# Shaping a minibinder against a Listeria DUF2577 protein

The binder covers a patch of strands and loops on a DUF2577 domain-containing protein from Listeria. Much of this surface is nonpolar, made of phenylalanine, valine, alanine and proline, with a few acidic side chains and with backbone groups available for hydrogen bonding.

Target sequence: MRYDDINPAFDALQENITTASPYIVGVFAPESTVYISLNGEHRHAVNTDIGGLFEYDLVHLDVGDVVLFYVKNGTEYAVFFEERIRE

Starting minibinder, 63 residues: SPYEPFSPEMIKRIEETLKLARENGLTELVDAFEKNASKLSEKKASIILDKYLSAVERLQAQQ

Computed backbone of the complex, before any changes:
């Protein structure tokens, strides 16, 4: 289901994110907060469920956009995954 | 052990991964895993631990 050039061990996403389906479905830490930005701007907080599942609707994307995924590390935000929109 | 349902190999992996995460300042992630571990299957726990390792590796590469 995912692109062939992504290491599945490090992949936070369950499905590709596309301009036709600008939805995020991913897995990370259980009952925690993941932060998501588009092109490094306006980080949005998203909660994970007990199994670490999180979802977010980006609404609109263009090919070439970069979706960044962060965890809070003390007072700072550390990127743990990123995806460039290809289609 | 809070990880009693897990195999010995998985317990070792959990302990090693959480130690690395804590050493890299990801204390909240460690606490979240520990709090919820009893509710996770081995498969789900393994998936989450891979994501923790990814976060650790990215932080270490930035240093």
């Amino acid at each position: 289901m995912r692109y062939d050039d992504i290491n599945p061990a490090f992949d936070a996403l369950q499905e590709n994110i596309t301009t036709a389906s600008p939805y995020i479905v991913g897995v990370f830490a259980p009952e925690s907060t993941v932060y998501i930005s588009l092109n490094g701007e306006h980080r949005h907080a998203v909660n994970t469920d007990i199994g670490g599942l999180f979802e977010y609707d980006l609404v609109h994307l263009d090919v070439g956009d970069v979706v960044l995924f962060y965890v809070k590390n003390g007072t700072e935000y550390a990127v743990f995954f990123e995806e460039r929109i290809r289609e | 052990s809070p990880y009693e349902p897990f195999s010995p190999e998985m317990i070792k992996r959990i302990e090693e991964t959480l130690k690395l995460a804590r050493e890299n300042g990801l204390t909240e992630l460690v606490d979240a895993f520990e709090k919820n571990a009893s509710k996770l299957s081995e498969k789900k726990a393994s998936i989450i631990l891979d994501k923790y390792l990814s976060a650790v590796e990215r932080l270490q590469a930035q240093q």

All structures here are computer models, and every effect on binding is predicted from them rather than measured.

At the start, the binder's third helix makes most of the contacts, reaching target A9 to A12, F28 to P30 and A78 to F80. Its second helix meets target F28, P30, E31, I50 and V71. Each variant is made from the baseline, the best design so far, and compared with it.

## The third helix and its flanks

S54Q+A55T: probably a much worse binder. In the third helix, binder S54 rests against target F10 and hydrogen-bonds to the backbone of target F80, while binder A55 grazes target F28 and F80. The variant cannot be placed reliably on the target. Both new side chains are larger, so crowding is plausible, but neither can be blamed alone.

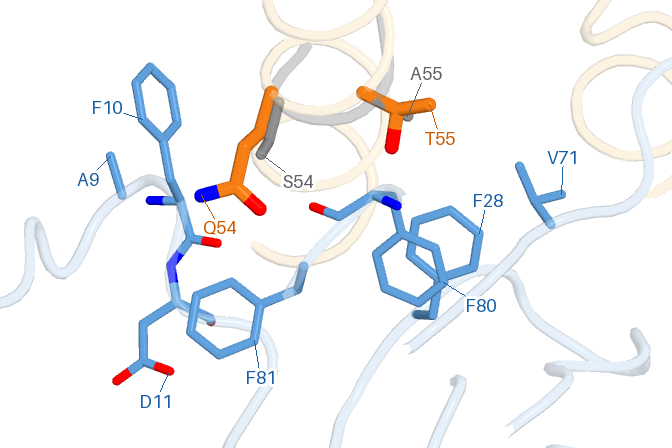
S54Q+A55T overlaid on the baseline pose near target F10, F28 and F80, with old side chains in gray, new ones in orange and target residues in blue. Here and below, any dashes link polar atoms that lie close in one sampled model; the text goes by what most predictions agree on, which may be fewer bonds.

Swap in E28L+L40Y and the binder ends up far weaker in the prediction. Binder E28, in the second helix, only brushes target K72, and binder loop residue L40 lies just within reach of target I50 and G51. No convincing bound arrangement emerges after the change. A negative charge is removed and a bulky ring added, but such light contacts do little to explain the size of the loss.

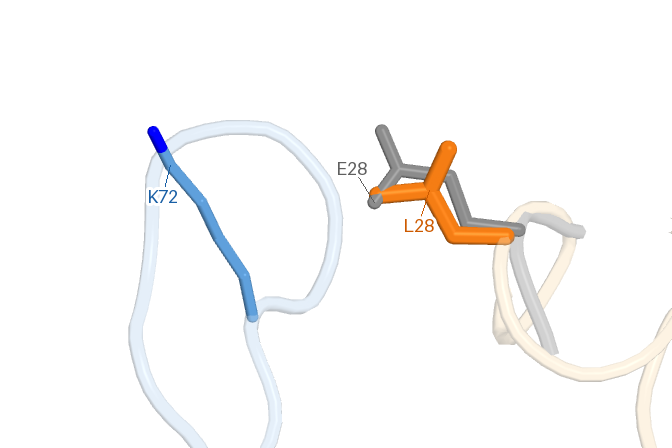
E28L overlaid on the baseline pose beside target K72.

Were the binder to take on K51S, the expected result would be a loss of binding. From the third helix, binder K51 hydrogen-bonds to the backbone of target A9 and D11 and lies against target D11, A12 and F28. Serine is probably too short to span the same sites, and the variant's position on the target is uncertain.

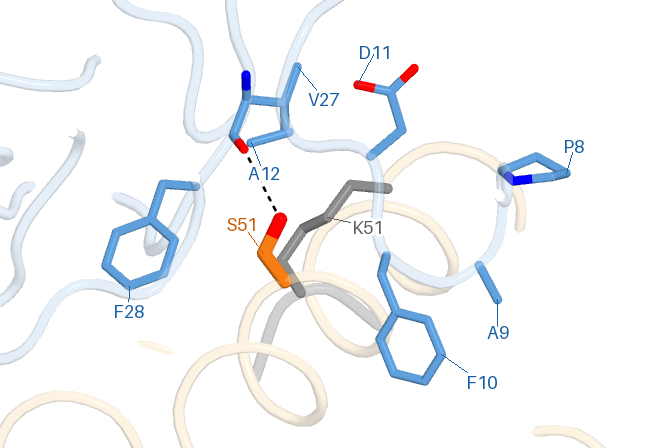
K51S with target P8 to A12, V27 and F28.

K44H+L59T: likely a far poorer binder. Toward opposite ends of the third helix, binder K44 contacts target G51 and binder L59 contacts target A78. Histidine lacks lysine's flexible reach, and threonine offers less nonpolar surface than leucine. Either could matter, and there is no dependable model of the complex to inspect.

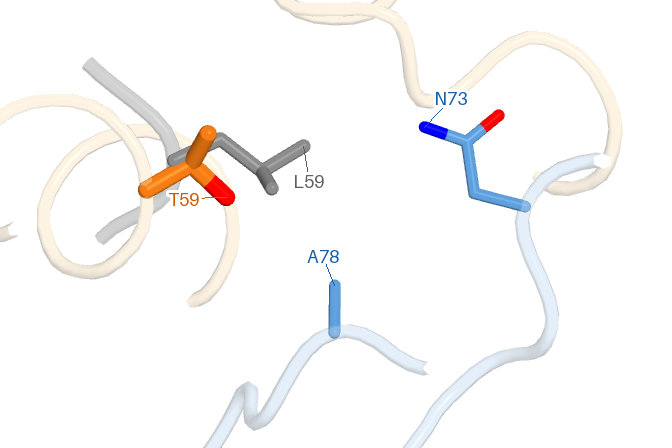
L59T beside target N73 and A78.

Swap in I48L+R58K and predicted binding ends up much weaker. In the third helix, binder I48 sits against target P30, and binder R58 lies along target V79 and F80. The variant finds no well-defined placement. Both substitutions look conservative, yet leucine branches at a different carbon, and lysine keeps arginine's charge without its broad, flat tip.

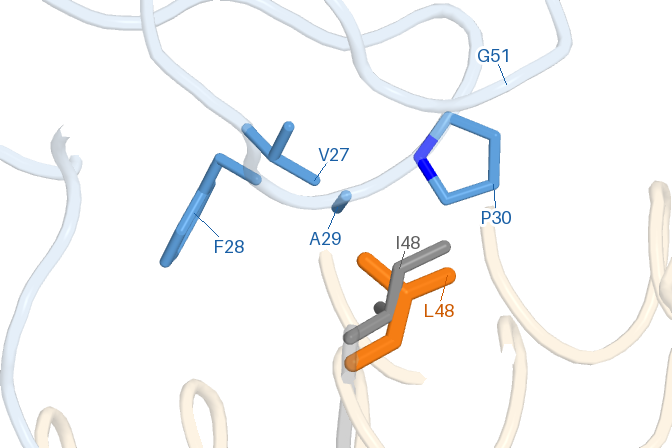
I48L near target V27 to P30 and G51.

Were the binder to take on L40K+K44M, a large loss of binding would be expected. Binder L40 and K44 both approach target G51, and the substitutions move a positive charge from the helix to the preceding loop. That charge may sit poorly near nonpolar target I50, though no reliable pose is available to confirm this. The starting design remains the baseline.

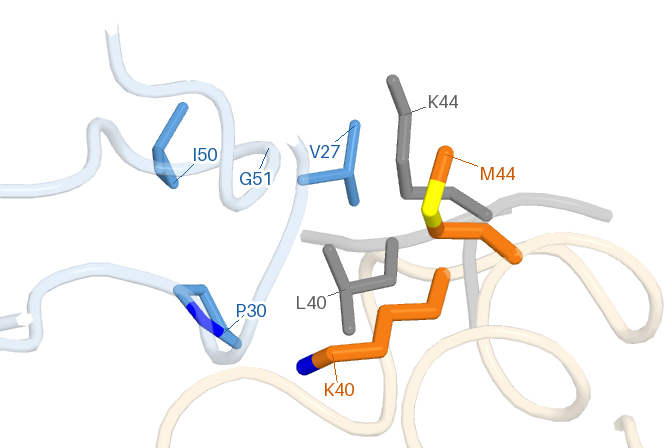
L40K+K44M near target V27, P30, I50 and G51.

## Around target V27 to P30

L29P+K51S: probably a better binder. In the second helix, binder P29 keeps leucine's contacts with target F28 and V71. Binder S51 gives up lysine's hydrogen bonds to target A9 and D11 for one to the backbone of target V27, while still touching target A12 and F28. Binder I47, I48 and Y52 gain contacts with target V27, G51 and F28, respectively, as binder L26 and L59 lose theirs with target N73 and A78.

K51S alone is unfavorable, so its effect appears to depend on its company. Proline restricts the backbone and may help the helices settle in a way that suits serine, although L29P is not tested alone. Both substitutions enter the baseline.

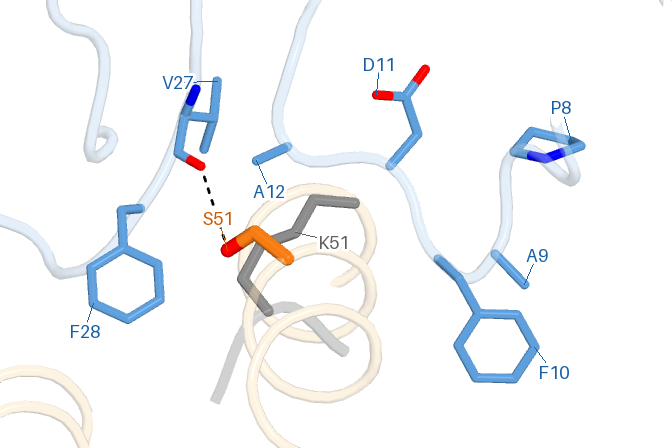
K51S among target A9, D11, A12, V27 and F28.

Swap in F33Y+S54D and the binder is predicted to end up much weaker. Binder F33, in the second helix, skims target P30, while binder S54 now touches target F10 and hydrogen-bonds to its backbone. The variant has no trustworthy pose. Burying aspartate's charge beside a phenylalanine could be costly, but the added tyrosine hydroxyl may also contribute.

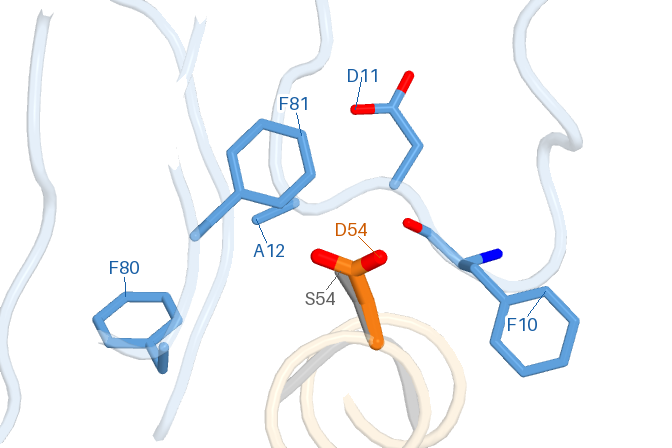
S54D overlaid on the baseline pose near target F10, D11 and F80.

With K39L+I48V, the computed result would be a loss of binding. In the binder's second helix, L39 keeps lysine's contact with target I50. The smaller binder V48 meets target F28 and A29 instead of V27, P30 and G51. Binder L40 gains contacts, but binder S51 loses its hydrogen bond to target V27 and binder P29 leaves target F28. The new packing apparently fails to replace the old.

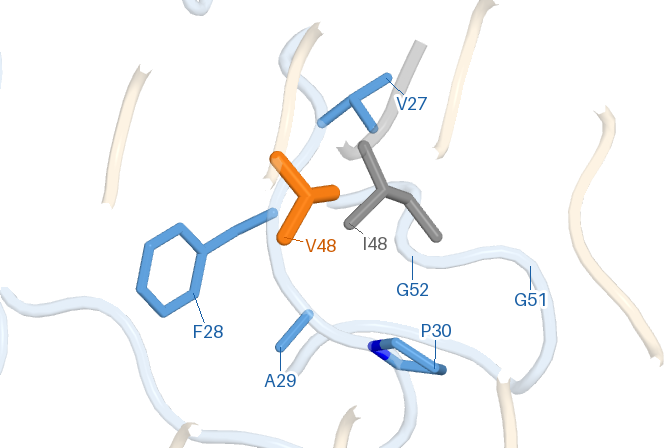
I48V with target V27 to P30, G51 and G52.

K39M+Y52I: probably a worse binder. Binder M39 has no lasting partner where lysine meets target I50. In the third helix, binder I52 touches target P30 in place of tyrosine's contacts with target F28 and A29. The binder shifts, losing contacts with target V71 and G51 and a hydrogen bond from its G25 backbone to target N73. The tyrosine ring may help seat the helix, but its role cannot be separated from the lysine's.

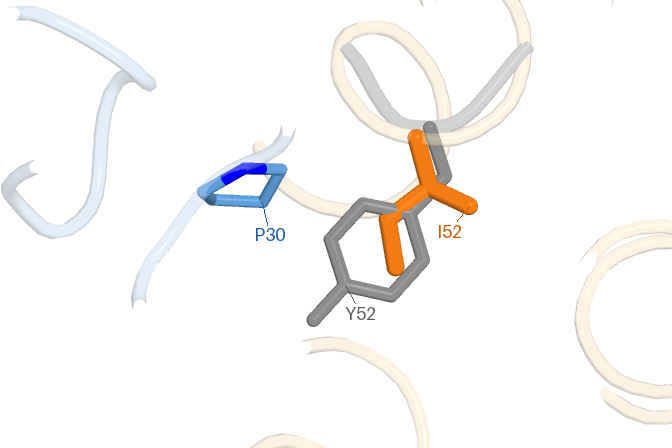
Y52I beside target P30, with the baseline binder overlaid on the new pose.

## Between target F28 and F80

Swap in A55N and the modelled binder ends up far weaker. In the baseline, the methyl group of binder A55 nestles against target F28 and F80. Asparagine leaves the complex without a clear arrangement. Its larger, polar amide would probably find little room and few hydrogen-bond partners there.

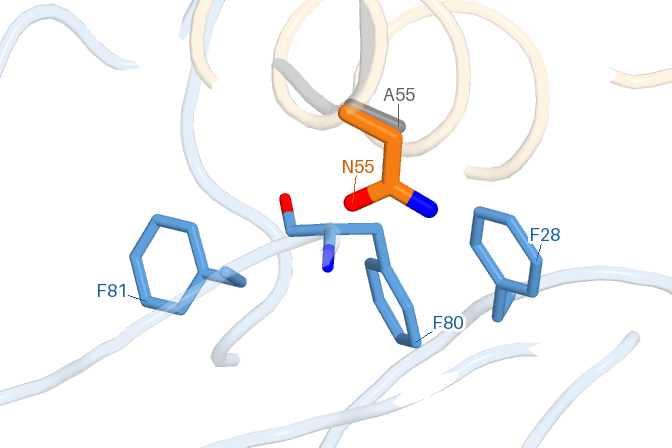
A55N overlaid on the baseline pose near target F28, F80 and F81.

Were the binder to take on A55L, the predicted result would be a large loss of binding. Leucine retains target F28 and F80 and also reaches target A78. However, binder G25 loses its hydrogen bond to target N73, and binder P29 parts from target V71. Even nonpolar bulk seems to disturb the fit, so an extra local contact need not be a gain overall.

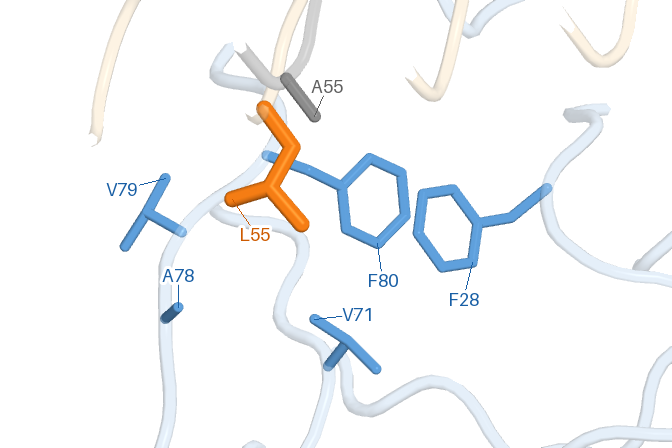
A55L among target F28, V71, A78, V79 and F80.

A55R: probably a far worse binder. A long, charged side chain replaces the methyl against target F28 and F80, and no credible pose results. With polar, nonpolar and charged replacements all faring badly, limited space is the simplest shared explanation. The baseline keeps A55.

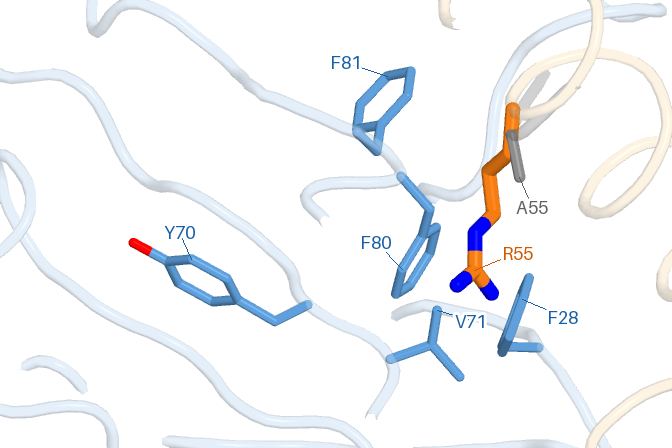
A55R overlaid on the baseline pose near target F28, V71 and F80.

## Along the target loop from P8 to Q14

Swap in D50N and the binder ends up much stronger in the prediction. Binder D50, in the third helix, simply rests against target A9, whereas N50 hydrogen-bonds to that residue's backbone and contacts target F10. Asparagine is about the size of aspartate, but it is neutral and can donate a hydrogen bond, which may suit a loop containing acidic target D11.

The pose also shifts. The backbone hydrogen bond to target N73 passes from binder G25 to N24, binder L26 meets target V71, and binder K35 forms a salt bridge with target E31. Binder P29 loses target F28 and V71. D50N alone produces these changes, and it joins L29P+K51S in the baseline.

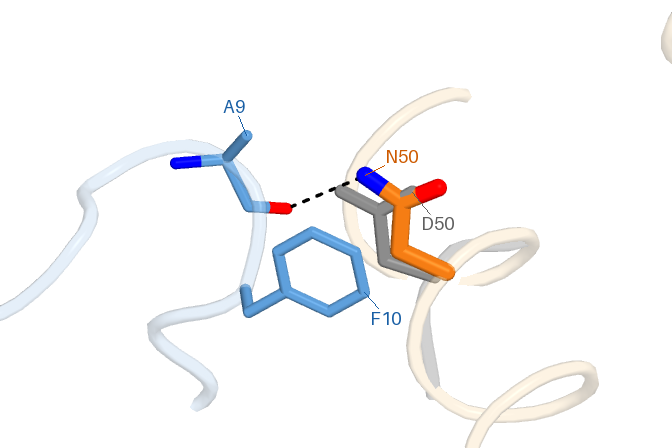
D50N beside target A9 and F10, with the previous binder overlaid on the new pose.

Were the binder to adopt S51H, the expected result would be a steep loss of binding. In this baseline, binder S51 lies against target F28 and F80. Histidine instead meets target A12, Q14 and V27. Binder K35 and N36 lose their polar links to target E31, and binder I48 loses target V27. The ring may be unable to fit where serine sits.

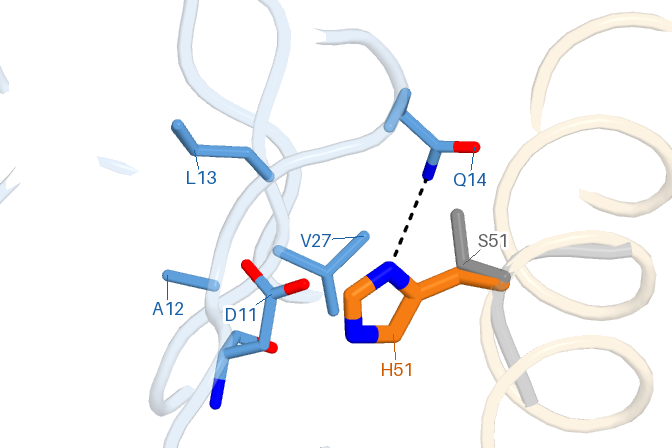
S51H near target A12, Q14 and V27, with the baseline binder overlaid on the new pose.

F33L+S51R: likely a much worse binder. Binder position 33 remains only in glancing contact with target P30. Binder R51 hydrogen-bonds to the backbone of target D11 and V27, but the salt bridge to target E31 disappears, and binder N50 and S54 lose packing against target F10 and F80, respectively. Arginine may gain its bonds at its neighbors' expense, though F33L could share the blame.

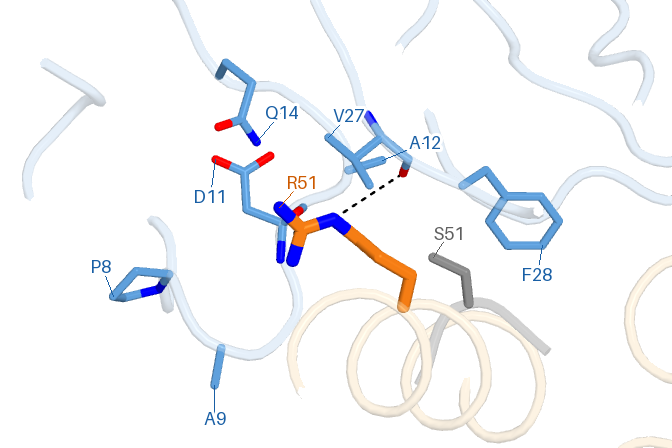
S51R among target D11, A12, V27 and F28.

## The rim and its neighbors

Swap in L40Y+L59Q and computed binding ends up far weaker. Binder L40 now contacts target G51, and binder L59 contacts target N73 and A78. The variant cannot be positioned with confidence. Both leucines may provide useful nonpolar cover at the edges, although neither is ever changed alone.

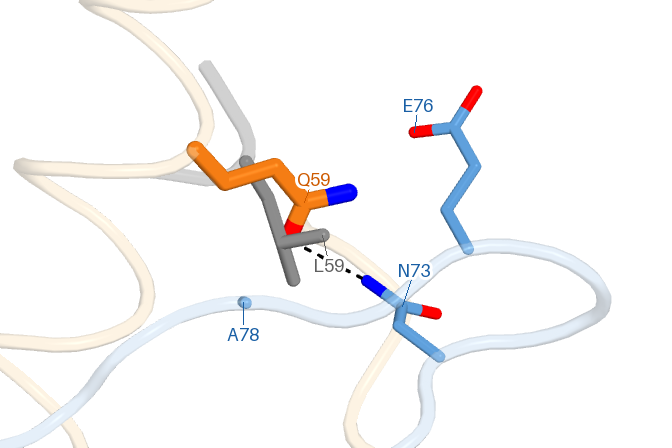
L59Q near target N73, E76 and A78.

Were the binder to take on A32Q+S51R, the prediction would be a large loss of binding. Binder A32, in the second helix, lightly touches target P30, E31 and S32, while binder S51 sits against target F28 and F80. Two small side chains become long ones, and the bound arrangement is unresolved. Crowding at either site is a reasonable guess.

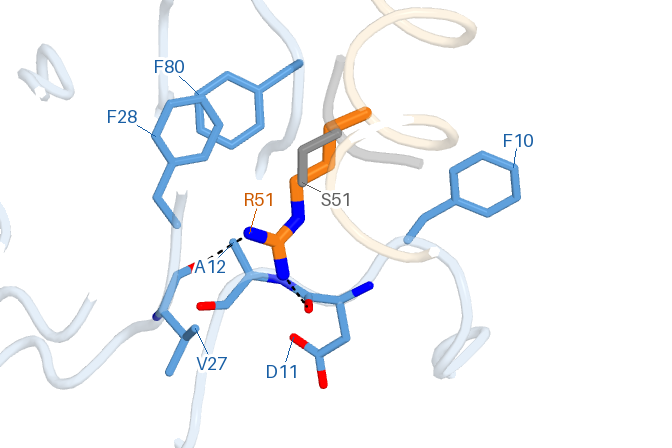
S51R near target F10, D11, V27, F28 and F80.

G25S+T27D: probably a better binder. Binder loop position 25 only grazes target N73 before and after, and position 27, in the binder's second helix, has no stable target contact in either form. The pose shifts, bringing binder P29, N36 and I47 against target F28, I50 and V27, respectively. Binder N24 loses its hydrogen bond to target N73, and both polar links to target E31 go.

The substituted residues' own contacts do not explain the gain. An effect on the loop's shape or on the beginning of the helix, where aspartate is often favorable, is possible. Both substitutions are carried forward.

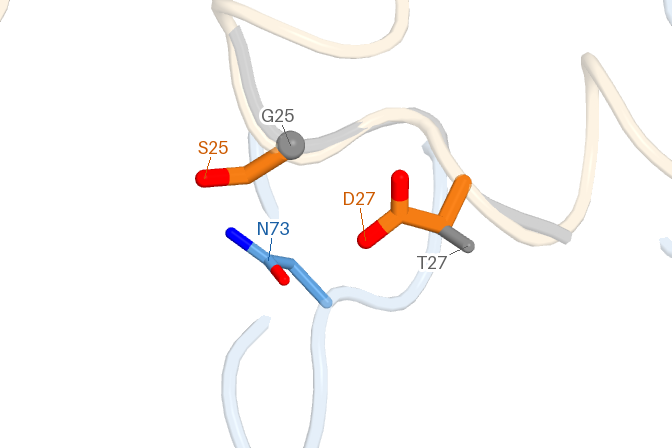
G25S+T27D near target N73, with the previous binder overlaid on the new pose.

## The whole interface

The best design carries G25S+T27D+L29P+D50N+K51S. It is predicted to bind far better than the starting design, and its interface is modelled with confidence.

Final sequence: SPYEPFSPEMIKRIEETLKLARENSLDEPVDAFEKNASKLSEKKASIILNSYLSAVERLQAQQ

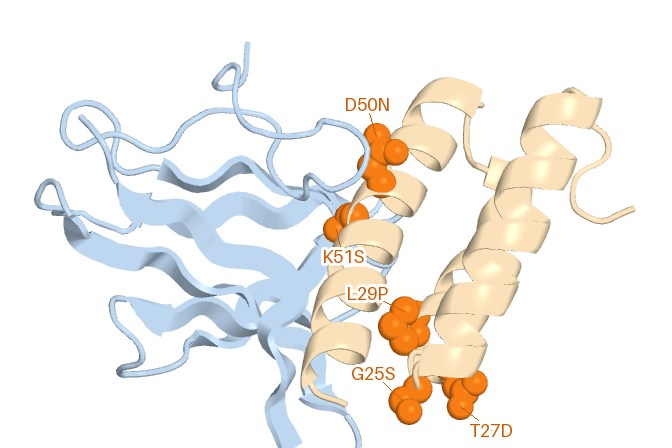
The final complex, with the target in pale blue, the binder in pale orange and side chains that differ from the start as orange spheres.

The predictions favor a third helix fitted closely against target F10, V27 to P30 and F80. The clearest preferences on the binder are a small alanine at 55 and a neutral asparagine at 50, which in the final model hydrogen-bonds to the backbone of target P8. Binder serines 51 and 54 bond to the backbone of target V27 and F80, respectively, though S51 is favored only alongside binder P29.

Around this center, the favored binder keeps branched I48 and aromatic Y52 against target V27 to P30, K39 against target I50, and R58 along target V79 and F80 with a salt bridge to target E82. Evidence for these residues, as for binder S25 and D27, comes only from paired substitutions.

The predictions argue against enlarging binder position 55, putting histidine or arginine in place of S51, or restoring the negative charge at 50. More tentatively, they discourage bulk or charge at binder position 54 and replacing binder L40 or L59. Above all, they favor compact central side chains that reach the target's backbone while leaving the surrounding packing intact.